# Notebook: a nanobody on the paired-helix face of a Fic family protein

## The surface being covered

The surface lies mainly on two helical stretches of the target, a Fic family protein (the sequence may be one domain of it). One stretch supplies Glu7, Glu8, Phe11, Ile12, Lys15 and Leu16; the other supplies Glu73, Tyr77, Glu80, Leu81 and Asn82. Loop residues Ile2, Ser5, Asn83 and Lys122 sit at the edges. The character is mixed: a greasy strip around Phe11, Ile12 and Leu16, an aromatic ring at Tyr77, several acids, and a lone positive charge at Lys15 within the helical part.

The binder is a nanobody, a single antibody domain that reaches its target mostly through three loops, CDR1, CDR2 and CDR3. No binding was measured for this document: the structures, contacts and outcomes all come from computation. Both chains are numbered sequentially from the first residue shown.

Target sequence: MIIPSEEEIIFINKKLGYNTINIGNIEFLTSKLRSMRLGEDEKRNIAKVAGNLWFSLVSLHPFSDGNKRTATEVVRYFLELNNYRLEMPSNGIIYISLKIANGDITLNNLIDIIHSKLVKVK

Starting nanobody: QVQLVESGGGLVQAEGSLRLSCLVSGDTSDFLLRGWYRQAPGKQREFVARITLDGDTNYADSVRGRFTISKDNSKKTLYLQMGSLQPEDTAVYYCRLLYLREYWGQGTQVTVSS

Co-folded model of the target and the binder:
């Protein structure tokens, strides 16, 4: 499993036209991902990491603006690195990001939704 | 503007080898991923290989162990070394840049005869 680096996450945010305001929140997230206990199910493991990326980048507000957009592009990048795609329309992705920002979805429910929409790229 | 020019395609016998090149011109500082995709007649375009800016690689299961993606940043060139070619590898091969924008090359034909 290939996980995006702190530098790659910051790179994505900068190229979307935004600025980093809390590098410590990005370092915390990447440290958490590297220490996660993962099982034998690859698809479930991918969903867990994607869920943590999405949830944390929206919730921790590491950037001055565009946290939701940065989070979704980082998740798409992570999935591409690992030969997965999220089979979800753009309005569904925006809706989920809004639910995360409003506190209307749990991390575990997000992981389950991602898992149900993951497709392995053959 | 970014431009992608593939070369190195052609006709080769089964078990043969080819090296595809993709020359990238323009400002590419905005891309994290480079890759190769292919489209056989009557099929959807499919992933072949990709490489990150840091050099991490990934492959489709159908080509793993036979194909090698690489890049030369000084020459702004992406490569696909294709070995142990089979008739099923016959396709138009495209190079692609992505994250965050997406660009495709024009494609180069690879034909593997039995």
């Amino acid at each position: 499993m290939i996980i995006p680096s702190e530098e790659e996450i910051i790179f994505i945010n900068k190229k979307l036209g935004y600025n980093t305001i809390n590098i410590g929140n990005i370092e915390f997230l990447t440290s958490k991902l590297r220490s996660m206990r993962l099982g034998e199910d690859e698809k479930r493991n991918i969903a867990k990491v994607a869920g943590n990326l999405w949830f944390s980048l929206v919730s921790l507000h590491p950037f001055s603006d565009g946290n939701k957009r940065t989070a979704t592009e980082v998740v798409r990048y992570f999935l591409e690195l690992n030969n997965y795609r999220l089979e979800m329309p753009s309005n569904g992705i925006i809706y989920i990001s809004l639910k995360i920002a409003n506190g209307d979805i749990t991390l575990n429910n997000l992981i389950d939704i991602i898992h149900s929409k993951l497709v392995k790229v053959k | 503007q970014v431009q992608l020019v593939e070369s190195g395609g052609g006709l080769v016998q089964a078990e043969g080898s080819l090296r595809l090149s993709c020359l990238v011109s323009g400002d590419t500082s905005d891309f994290l991923l480079r890759g190769w995709y292919r489209q056989a007649p009557g099929k959807q375009r499919e992933f072949v290989a990709r490489i990150t800016l840091d050099g991490d690689t990934n492959y489709a299961d159908s080509v793993r162990g036979r194909f090698t993606i690489s890049k030369d940043n000084s020459k702004k060139t992406l490569y696909l070394q294709m070995g142990s070619l089979q008739p099923e590898d016959t396709a138009v091969y495209y190079c692609r840049l992505l994250y965050l924008r997406e660009y495709w090359g024009q494609g180069t034909q690879v034909t593997v005869s039995s």

In the starting model, binder Leu32 and Leu33 in CDR1 covered the greasy strip and Tyr77, while binder Arg50 and Arg96 paired with target Glu80. This was the first working design, and each mutant below was compared with the working design of its moment.

## CDR1 over the greasy strip

The first mutant combined F31L and L32N in CDR1 with Y99F in CDR3. Phe31 had only grazed target Phe11, whereas Leu32 was packed among Glu8, Phe11, Ile12 and Tyr77. Tyr99 lay against Arg76, Tyr77 and Glu80 and hydrogen-bonded to the backbone of Arg76. The combination was computed to be strongly unfavorable, and the model could not place it reliably, so no new contacts can be read. Polar Asn32 probably suited the greasy strip poorly, but the three substitutions were not separated. The working design stayed as it was.

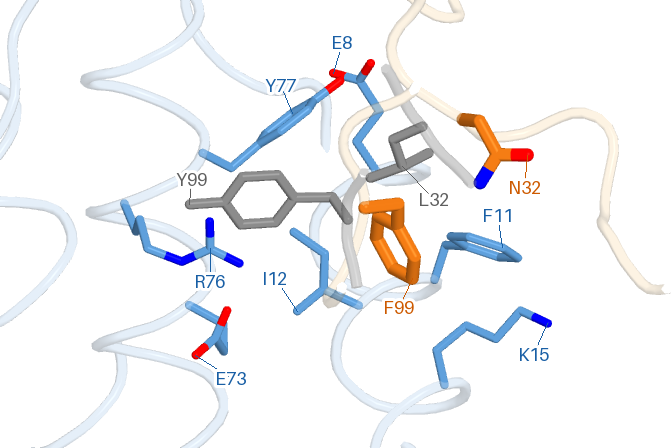
Close-up of L32N and Y99F near target Phe11, Ile12, Lys15 and Tyr77, with old side chains in gray, new ones in orange and target residues in blue. In every panel, a dashed line is a polar contact in that particular model; only those that persist from model to model count as bonds in the text.

L32F was then tested alone. It kept a hydrophobic side chain against Glu8, Phe11, Ile12 and Tyr77 but made it larger and aromatic. This too was computed to be strongly unfavorable, again without a dependable placement. A plausible reading is that the space filled by leucine did not readily accept a bulkier ring. The start remained the working design.

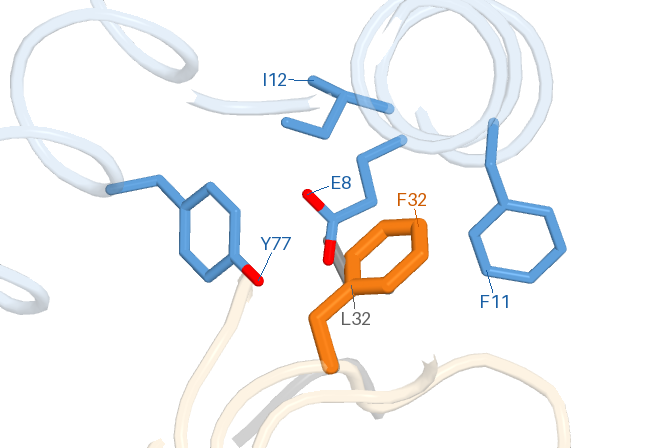
Close-up of L32F with target Glu8, Phe11, Ile12 and Tyr77.

Next door, L33E replaced a leucine that rested on Tyr77 and Glu80. A large penalty resulted: the substitution was computed to be strongly unfavorable, and its position on the target was uncertain. Glutamate brings a negative charge to a site beside the target's own Glu80, so repulsion is a likely contributor. Leu33 was retained.

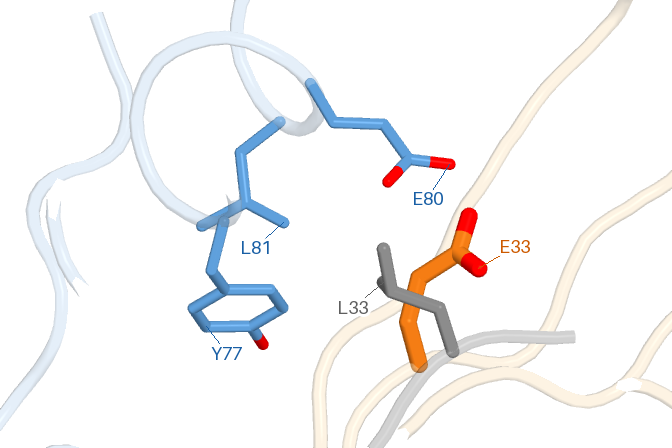
Close-up of L33E with target Tyr77, Glu80 and Leu81.

## CDR1 and CDR2 across the two helices

Another mutant joined D30N in CDR1 to T52H and N58Y in CDR2. Asp30 had formed a salt bridge with Lys15 of the target. Thr52 made light contact with Glu8, Tyr77 and Leu81, and Asn58 hydrogen-bonded to Asn83 and to the backbone of Leu81. Together the substitutions were computed to be strongly unfavorable, with no trustworthy interface to inspect. D30N removed the negative charge facing Lys15, which may have contributed; the shares of the other two are unknown. Nothing was carried forward.

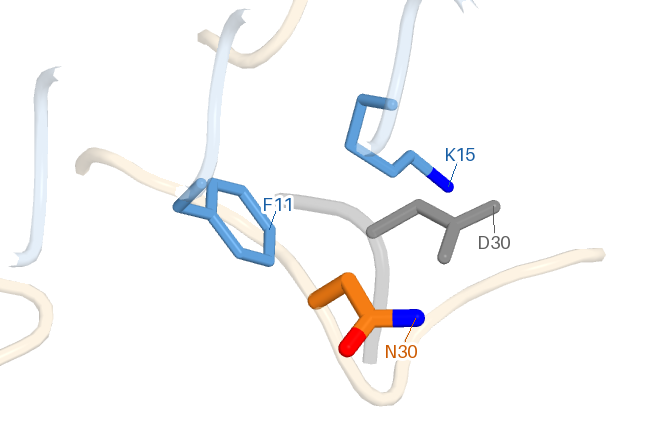
Close-up of D30N with target Phe11 and Lys15.

F31M changed a single CDR1 residue whose only target contact was a slight touch on Phe11. Even so, the mutant was computed to be strongly unfavorable, and its binding arrangement was not resolved with confidence. So slight a contact does not explain so large an effect, and the cause is left open. Phe31 stayed.

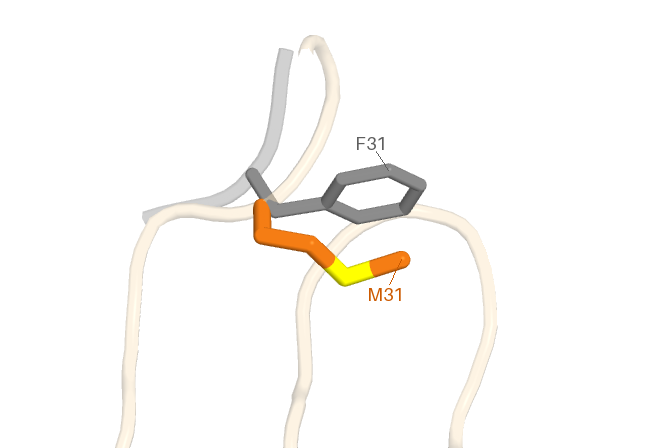
Close-up of F31M, with no target residue close enough to be drawn.

The following mutant carried L32V, T52L and Y59L. Leu32 was the residue buried among Glu8, Phe11, Ile12 and Tyr77; Thr52 brushed Glu8, Tyr77 and Leu81; Tyr59, also in CDR2, brushed Asn83. The set was computed to be strongly unfavorable, and the new contacts could not be assigned. Valine is smaller than leucine and may have filled the greasy strip less well, although either CDR2 substitution could also have mattered. The working design was unchanged.

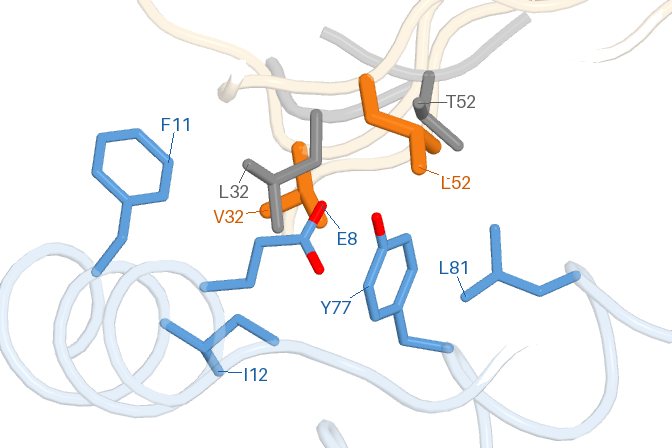
Close-up of L32V and T52L with target Glu8, Phe11, Ile12, Tyr77 and Leu81.

S29M placed a longer, greasier side chain in CDR1 where Ser29 had skimmed Phe11 and Lys15. On its own this substitution was computed to be strongly unfavorable, and the model offered no reliable interface. Ser29 had contributed little direct contact, so the listed contacts do not account for the size of the loss. Serine remained.

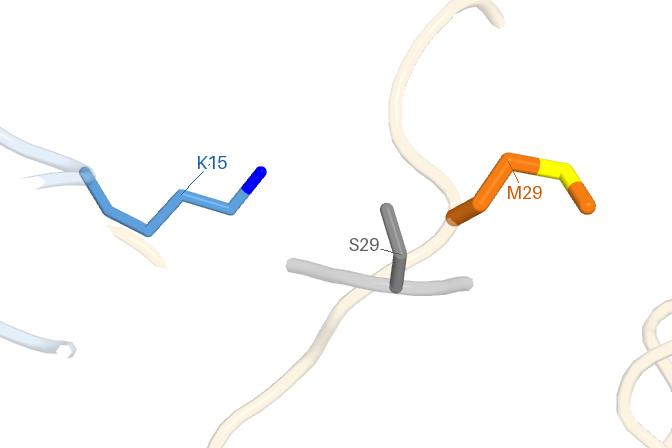
Close-up of S29M with target Lys15.

## CDR3 beside Glu80 and its CDR1 neighbors

L33M, L98V and Y99I came together in the next mutant. Leu33 covered Tyr77 and Glu80, Leu98 in CDR3 lightly met Glu80, and Tyr99 made its contacts with Arg76, Tyr77 and Glu80. The trio was computed to be strongly unfavorable, and its placement was too uncertain for a contact comparison. Isoleucine cannot replace the hydrogen bond made by the tyrosine side chain, but that loss cannot be singled out as the cause. The starting residues were kept.

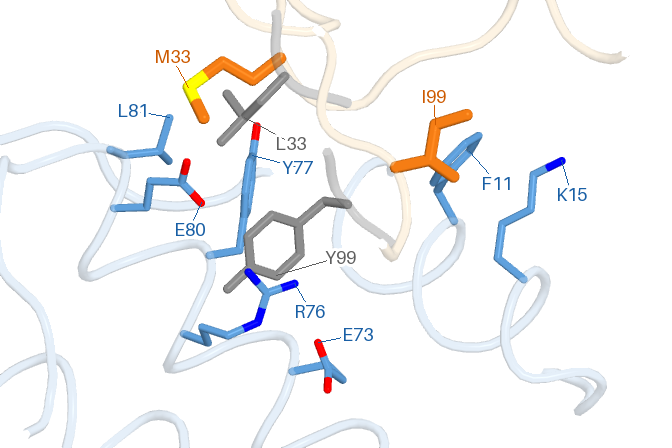
Close-up of L33M and Y99I with target Arg76, Tyr77, Glu80 and Leu81.

In another combination, S29L was paired with two CDR3 substitutions, Y99L and L100N. Ser29 touched Phe11 and Lys15 only lightly, Tyr99 held the Arg76 side of the interface, and Leu100 was packed against Ile12, Lys15, Leu16 and Glu73. The mutant was computed to be strongly unfavorable, with its new contacts unresolved. Asn100 put a polar group beside Ile12 and Leu16, a probable mismatch, though not one isolated here. The working design did not move.

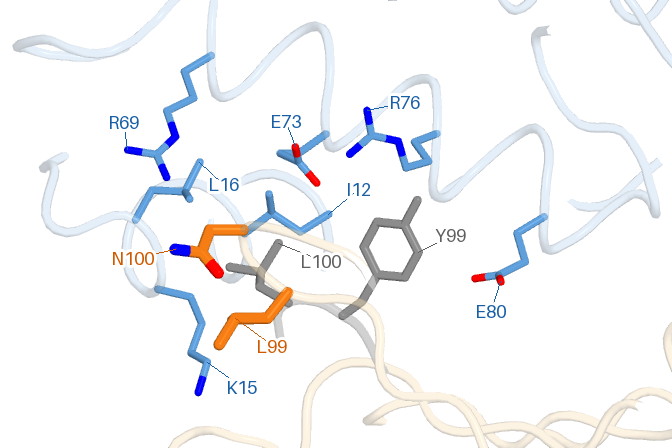
Close-up of Y99L and L100N with target Ile12, Lys15, Leu16, Glu73 and Arg76.

L32G returned to the center of CDR1 and removed nearly all of the side chain that met Glu8, Phe11, Ile12 and Tyr77. Alone, it was computed to be strongly unfavorable, and the model had no firm placement for it. Glycine has no side chain with which to cover the greasy strip, so lost hydrophobic contact is the likely reason. Leu32 was retained.

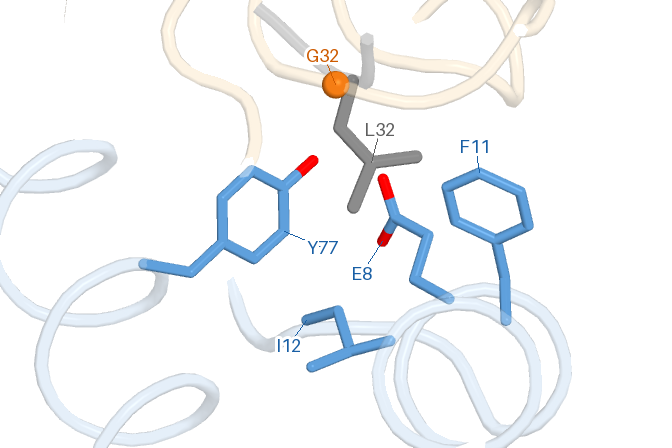
Close-up of L32G with target Glu8, Phe11, Ile12 and Tyr77.

L32I, T52V and L100P were combined next. The two leucines covered the greasy strip from CDR1 and CDR3, and Thr52 lay lightly between Glu8, Tyr77 and Leu81. The combination was computed to be unfavorable, a plain loss, and its interface was again not confidently defined. Proline is more rigid than leucine and could have disturbed CDR3, but the mutant does not show which substitution was responsible. All three were dropped.

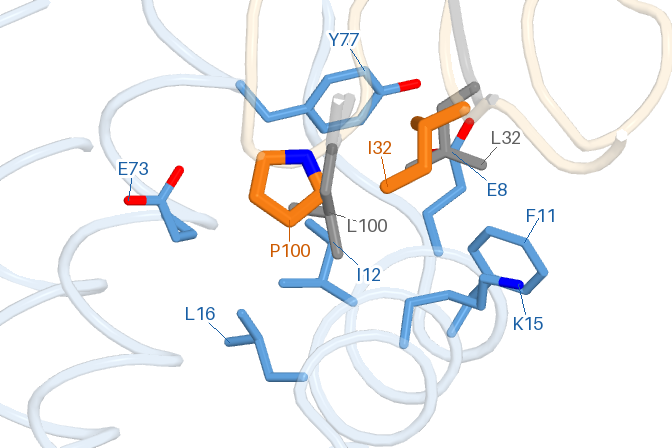
Close-up of L32I and L100P with target Phe11, Ile12, Lys15, Leu16 and Tyr77.

## Position 99 and the acidic edge

Y99T was tested alone. Tyr99 had reached Arg76, Tyr77 and Glu80, including a hydrogen bond to the Arg76 backbone. Despite giving up those contacts, the substitution was computed to be favorable, and it became the working design. Thr99 had no steady target contact. Elsewhere, binder Leu53 now lay against Glu8 and Phe11, and Arg50 gained a hydrogen bond to the backbone of Leu81, while Arg50 lost its salt bridge and packing with Glu80 and Tyr37 lost its hydrogen bond to the same residue. The smaller side chain may have let the binder settle differently.

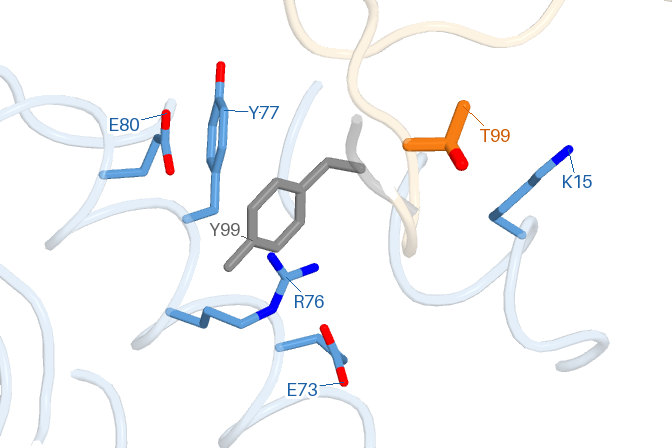
Close-up of Y99T with target Lys15, Glu73, Arg76, Tyr77 and Glu80.

D54S followed in CDR2. In the new working design, Asp54 hydrogen-bonded to target Ser5 but sat near Glu7 and Glu8, which share its negative charge. The substitution was computed to be favorable and was carried forward. Ser54 hydrogen-bonded to both Ser5 and Glu8, Thr52 gained a hydrogen bond to Glu8, Leu53 reached Glu7, and Leu98 met Tyr77; Leu33 lost its packing on Tyr77. Relief of charge repulsion is the simplest likely reason.

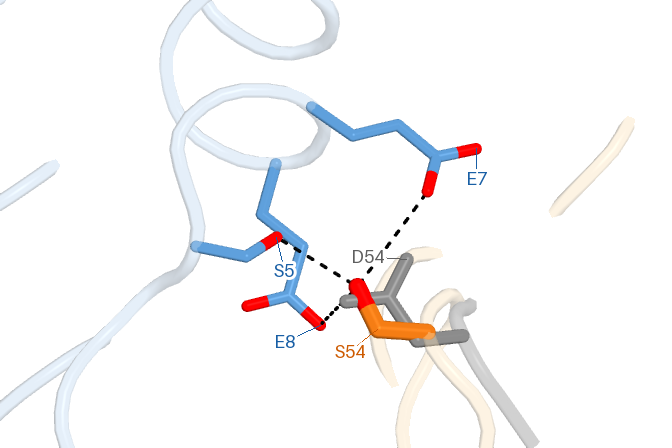
Close-up of D54S with target Ser5, Glu7 and Glu8.

## Three loops around Lys15 and Tyr77

The next mutant combined S29D, L32Q and L100Y. By now Ser29 made no steady contact. Leu32 kept its greasy neighbors and also hydrogen-bonded through its backbone to Tyr77, and Leu100 packed on Lys15, Leu16 and Glu73. The three were computed to be strongly unfavorable together, with no interface clear enough to interpret. Polar Gln32 in place of leucine is a likely weakness, but not a proven sole cause. The design with Thr99 and Ser54 remained in use.

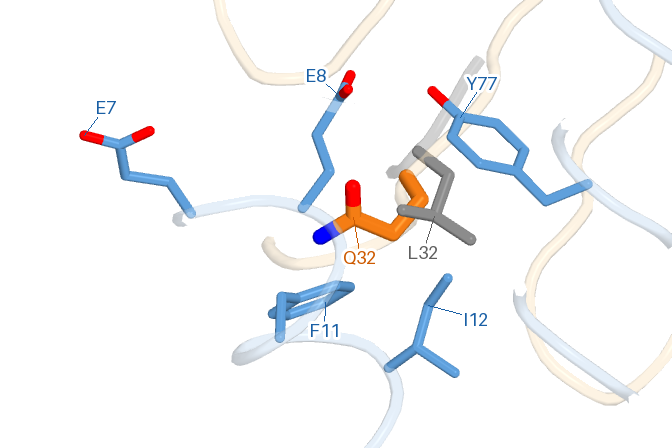
Close-up of L32Q with target Glu7, Glu8, Phe11, Ile12 and Tyr77.

T52E, R96N and L100E then altered CDR2 and CDR3 at once. Thr52 had hydrogen-bonded to Glu8, Arg96 had held a salt bridge with Glu80, and Leu100 had packed on Lys15, Leu16 and Glu73. This mutant was computed to be strongly unfavorable, and the binder settled in a different pose. There, Glu52 only grazed Ser5, Asn96 had no steady contact, and Glu100 made slight contact with Lys15. Adding two negative charges and removing a positive one probably suited this acid-rich surface badly. The working design was left alone.

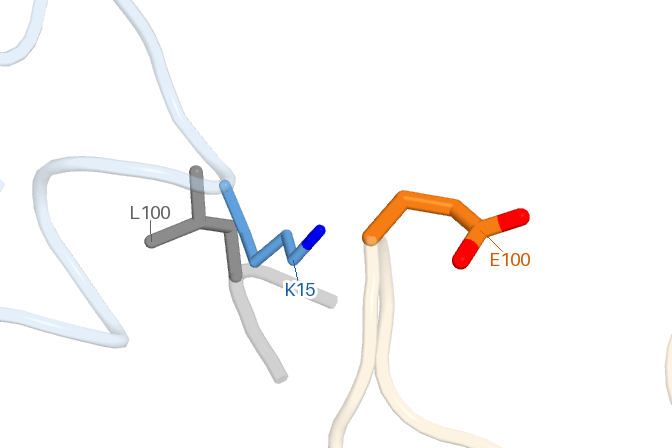
Close-up of L100E near target Lys15, with the old binder laid onto the new pose.

S29F, L98Y and T99D formed the next combination. Ser29 and Thr99 had no steady target contacts, while Leu98 packed on Tyr77. The set was computed to be favorable and was carried forward. Tyr98 covered Tyr77 and Glu80, and Asp99 packed on Lys15 and formed a salt bridge with it; Phe29 still touched nothing steadily. Leu33 regained Tyr77, but the Leu32 backbone hydrogen bond to Tyr77, the Thr52 hydrogen bond to Glu8 and the Leu53 contact with Glu7 were lost. The new opposite-charge pair is a plausible source of the gain, though the substitutions were not tested apart.

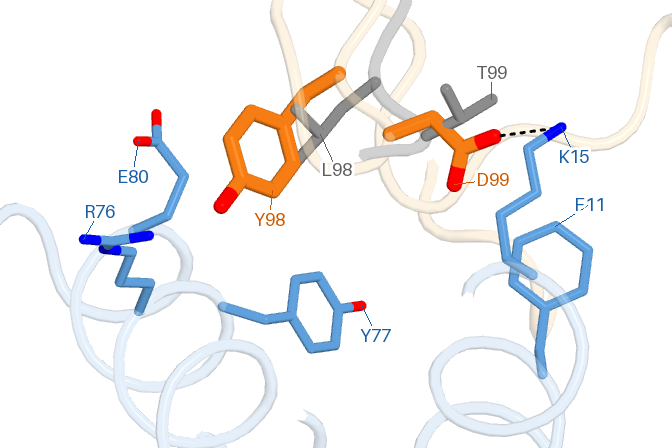
Close-up of L98Y and T99D with target Phe11, Lys15, Arg76, Tyr77 and Glu80.

L33I, N58S and E102D were introduced together. Leu33 rested on Tyr77 and Glu80, Asn58 packed on Ile2, and Glu102 in CDR3 had no steady contact. The mutant was computed to be favorable and became the working design. Ile33 kept both of its predecessor's contacts, Ser58 only skimmed Ile2, and Asp102 remained without a steady partner. The three contacts lost in the previous step, from Leu32, Thr52 and Leu53, returned, while Tyr98 lost its packing on Tyr77. These local changes do not show which substitution helped.

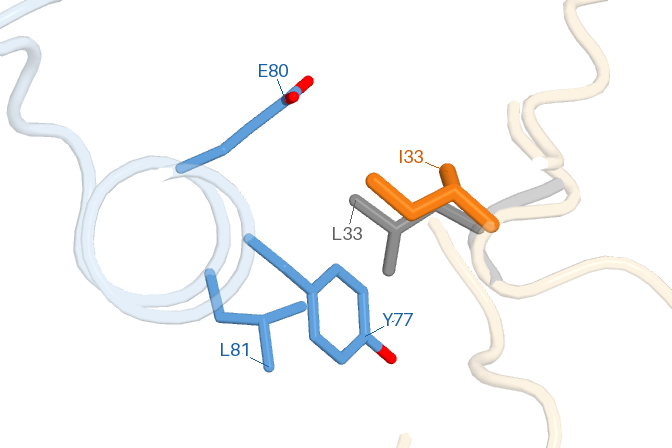
Close-up of L33I with target Tyr77, Glu80 and Leu81.

This last mutant was the best of the series, computed to be strongly favorable relative to the start, with a confidently predicted interface.

Final nanobody: QVQLVESGGGLVQAEGSLRLSCLVSGDTFDFLIRGWYRQAPGKQREFVARITLSGDTSYADSVRGRFTISKDNSKKTLYLQMGSLQPEDTAVYYCRLYDLRDYWGQGTQVTVSS

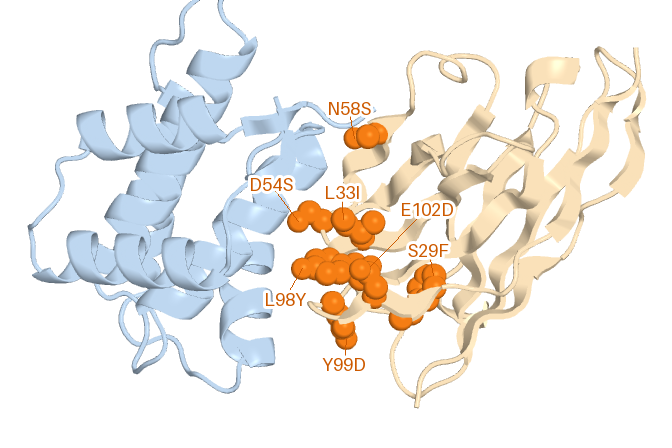
The whole final complex, with the target in pale blue, the binder in pale orange and the side chains that differ from the start as orange spheres.

## What this surface wants from a binder

The predictions favor leucine at binder position 32, set among Glu8, Phe11, Ile12 and Tyr77. Phenylalanine and glycine each failed there alone, and every other replacement failed in company. Position 33 favors a hydrophobic side chain over Tyr77 and Glu80: isoleucine was accepted within a favorable group, methionine appeared in an unfavorable one, and glutamate failed alone. Leucine at 100 is also favored against Ile12, Lys15, Leu16 and Glu73, although its replacements were only tested in combinations.

Charge should follow the target. Arg96 pairs with Glu80, and Arg50 hydrogen-bonds to the backbones of Glu80 and Leu81. Near Glu7 and Glu8, a small polar residue at 54 is favored over an acid, as the D54S mutant showed directly. Thr52 supplies a hydrogen bond to Glu8, while Leu53 packs on Glu7, Glu8 and Phe11. An acid is better placed opposite Lys15, where Asp99 sits in the final model; threonine was favored over tyrosine at 99 on its own, but the further step to aspartate was tested only in a group.

What the predictions advise against is extra negative charge beside the target's glutamates, and polar or poorly fitting replacements for Leu32. Positions 29 and 31 call for caution: methionine was strongly unfavorable at each, for reasons the contacts do not reveal, yet Phe29 was tolerated within a favorable combination.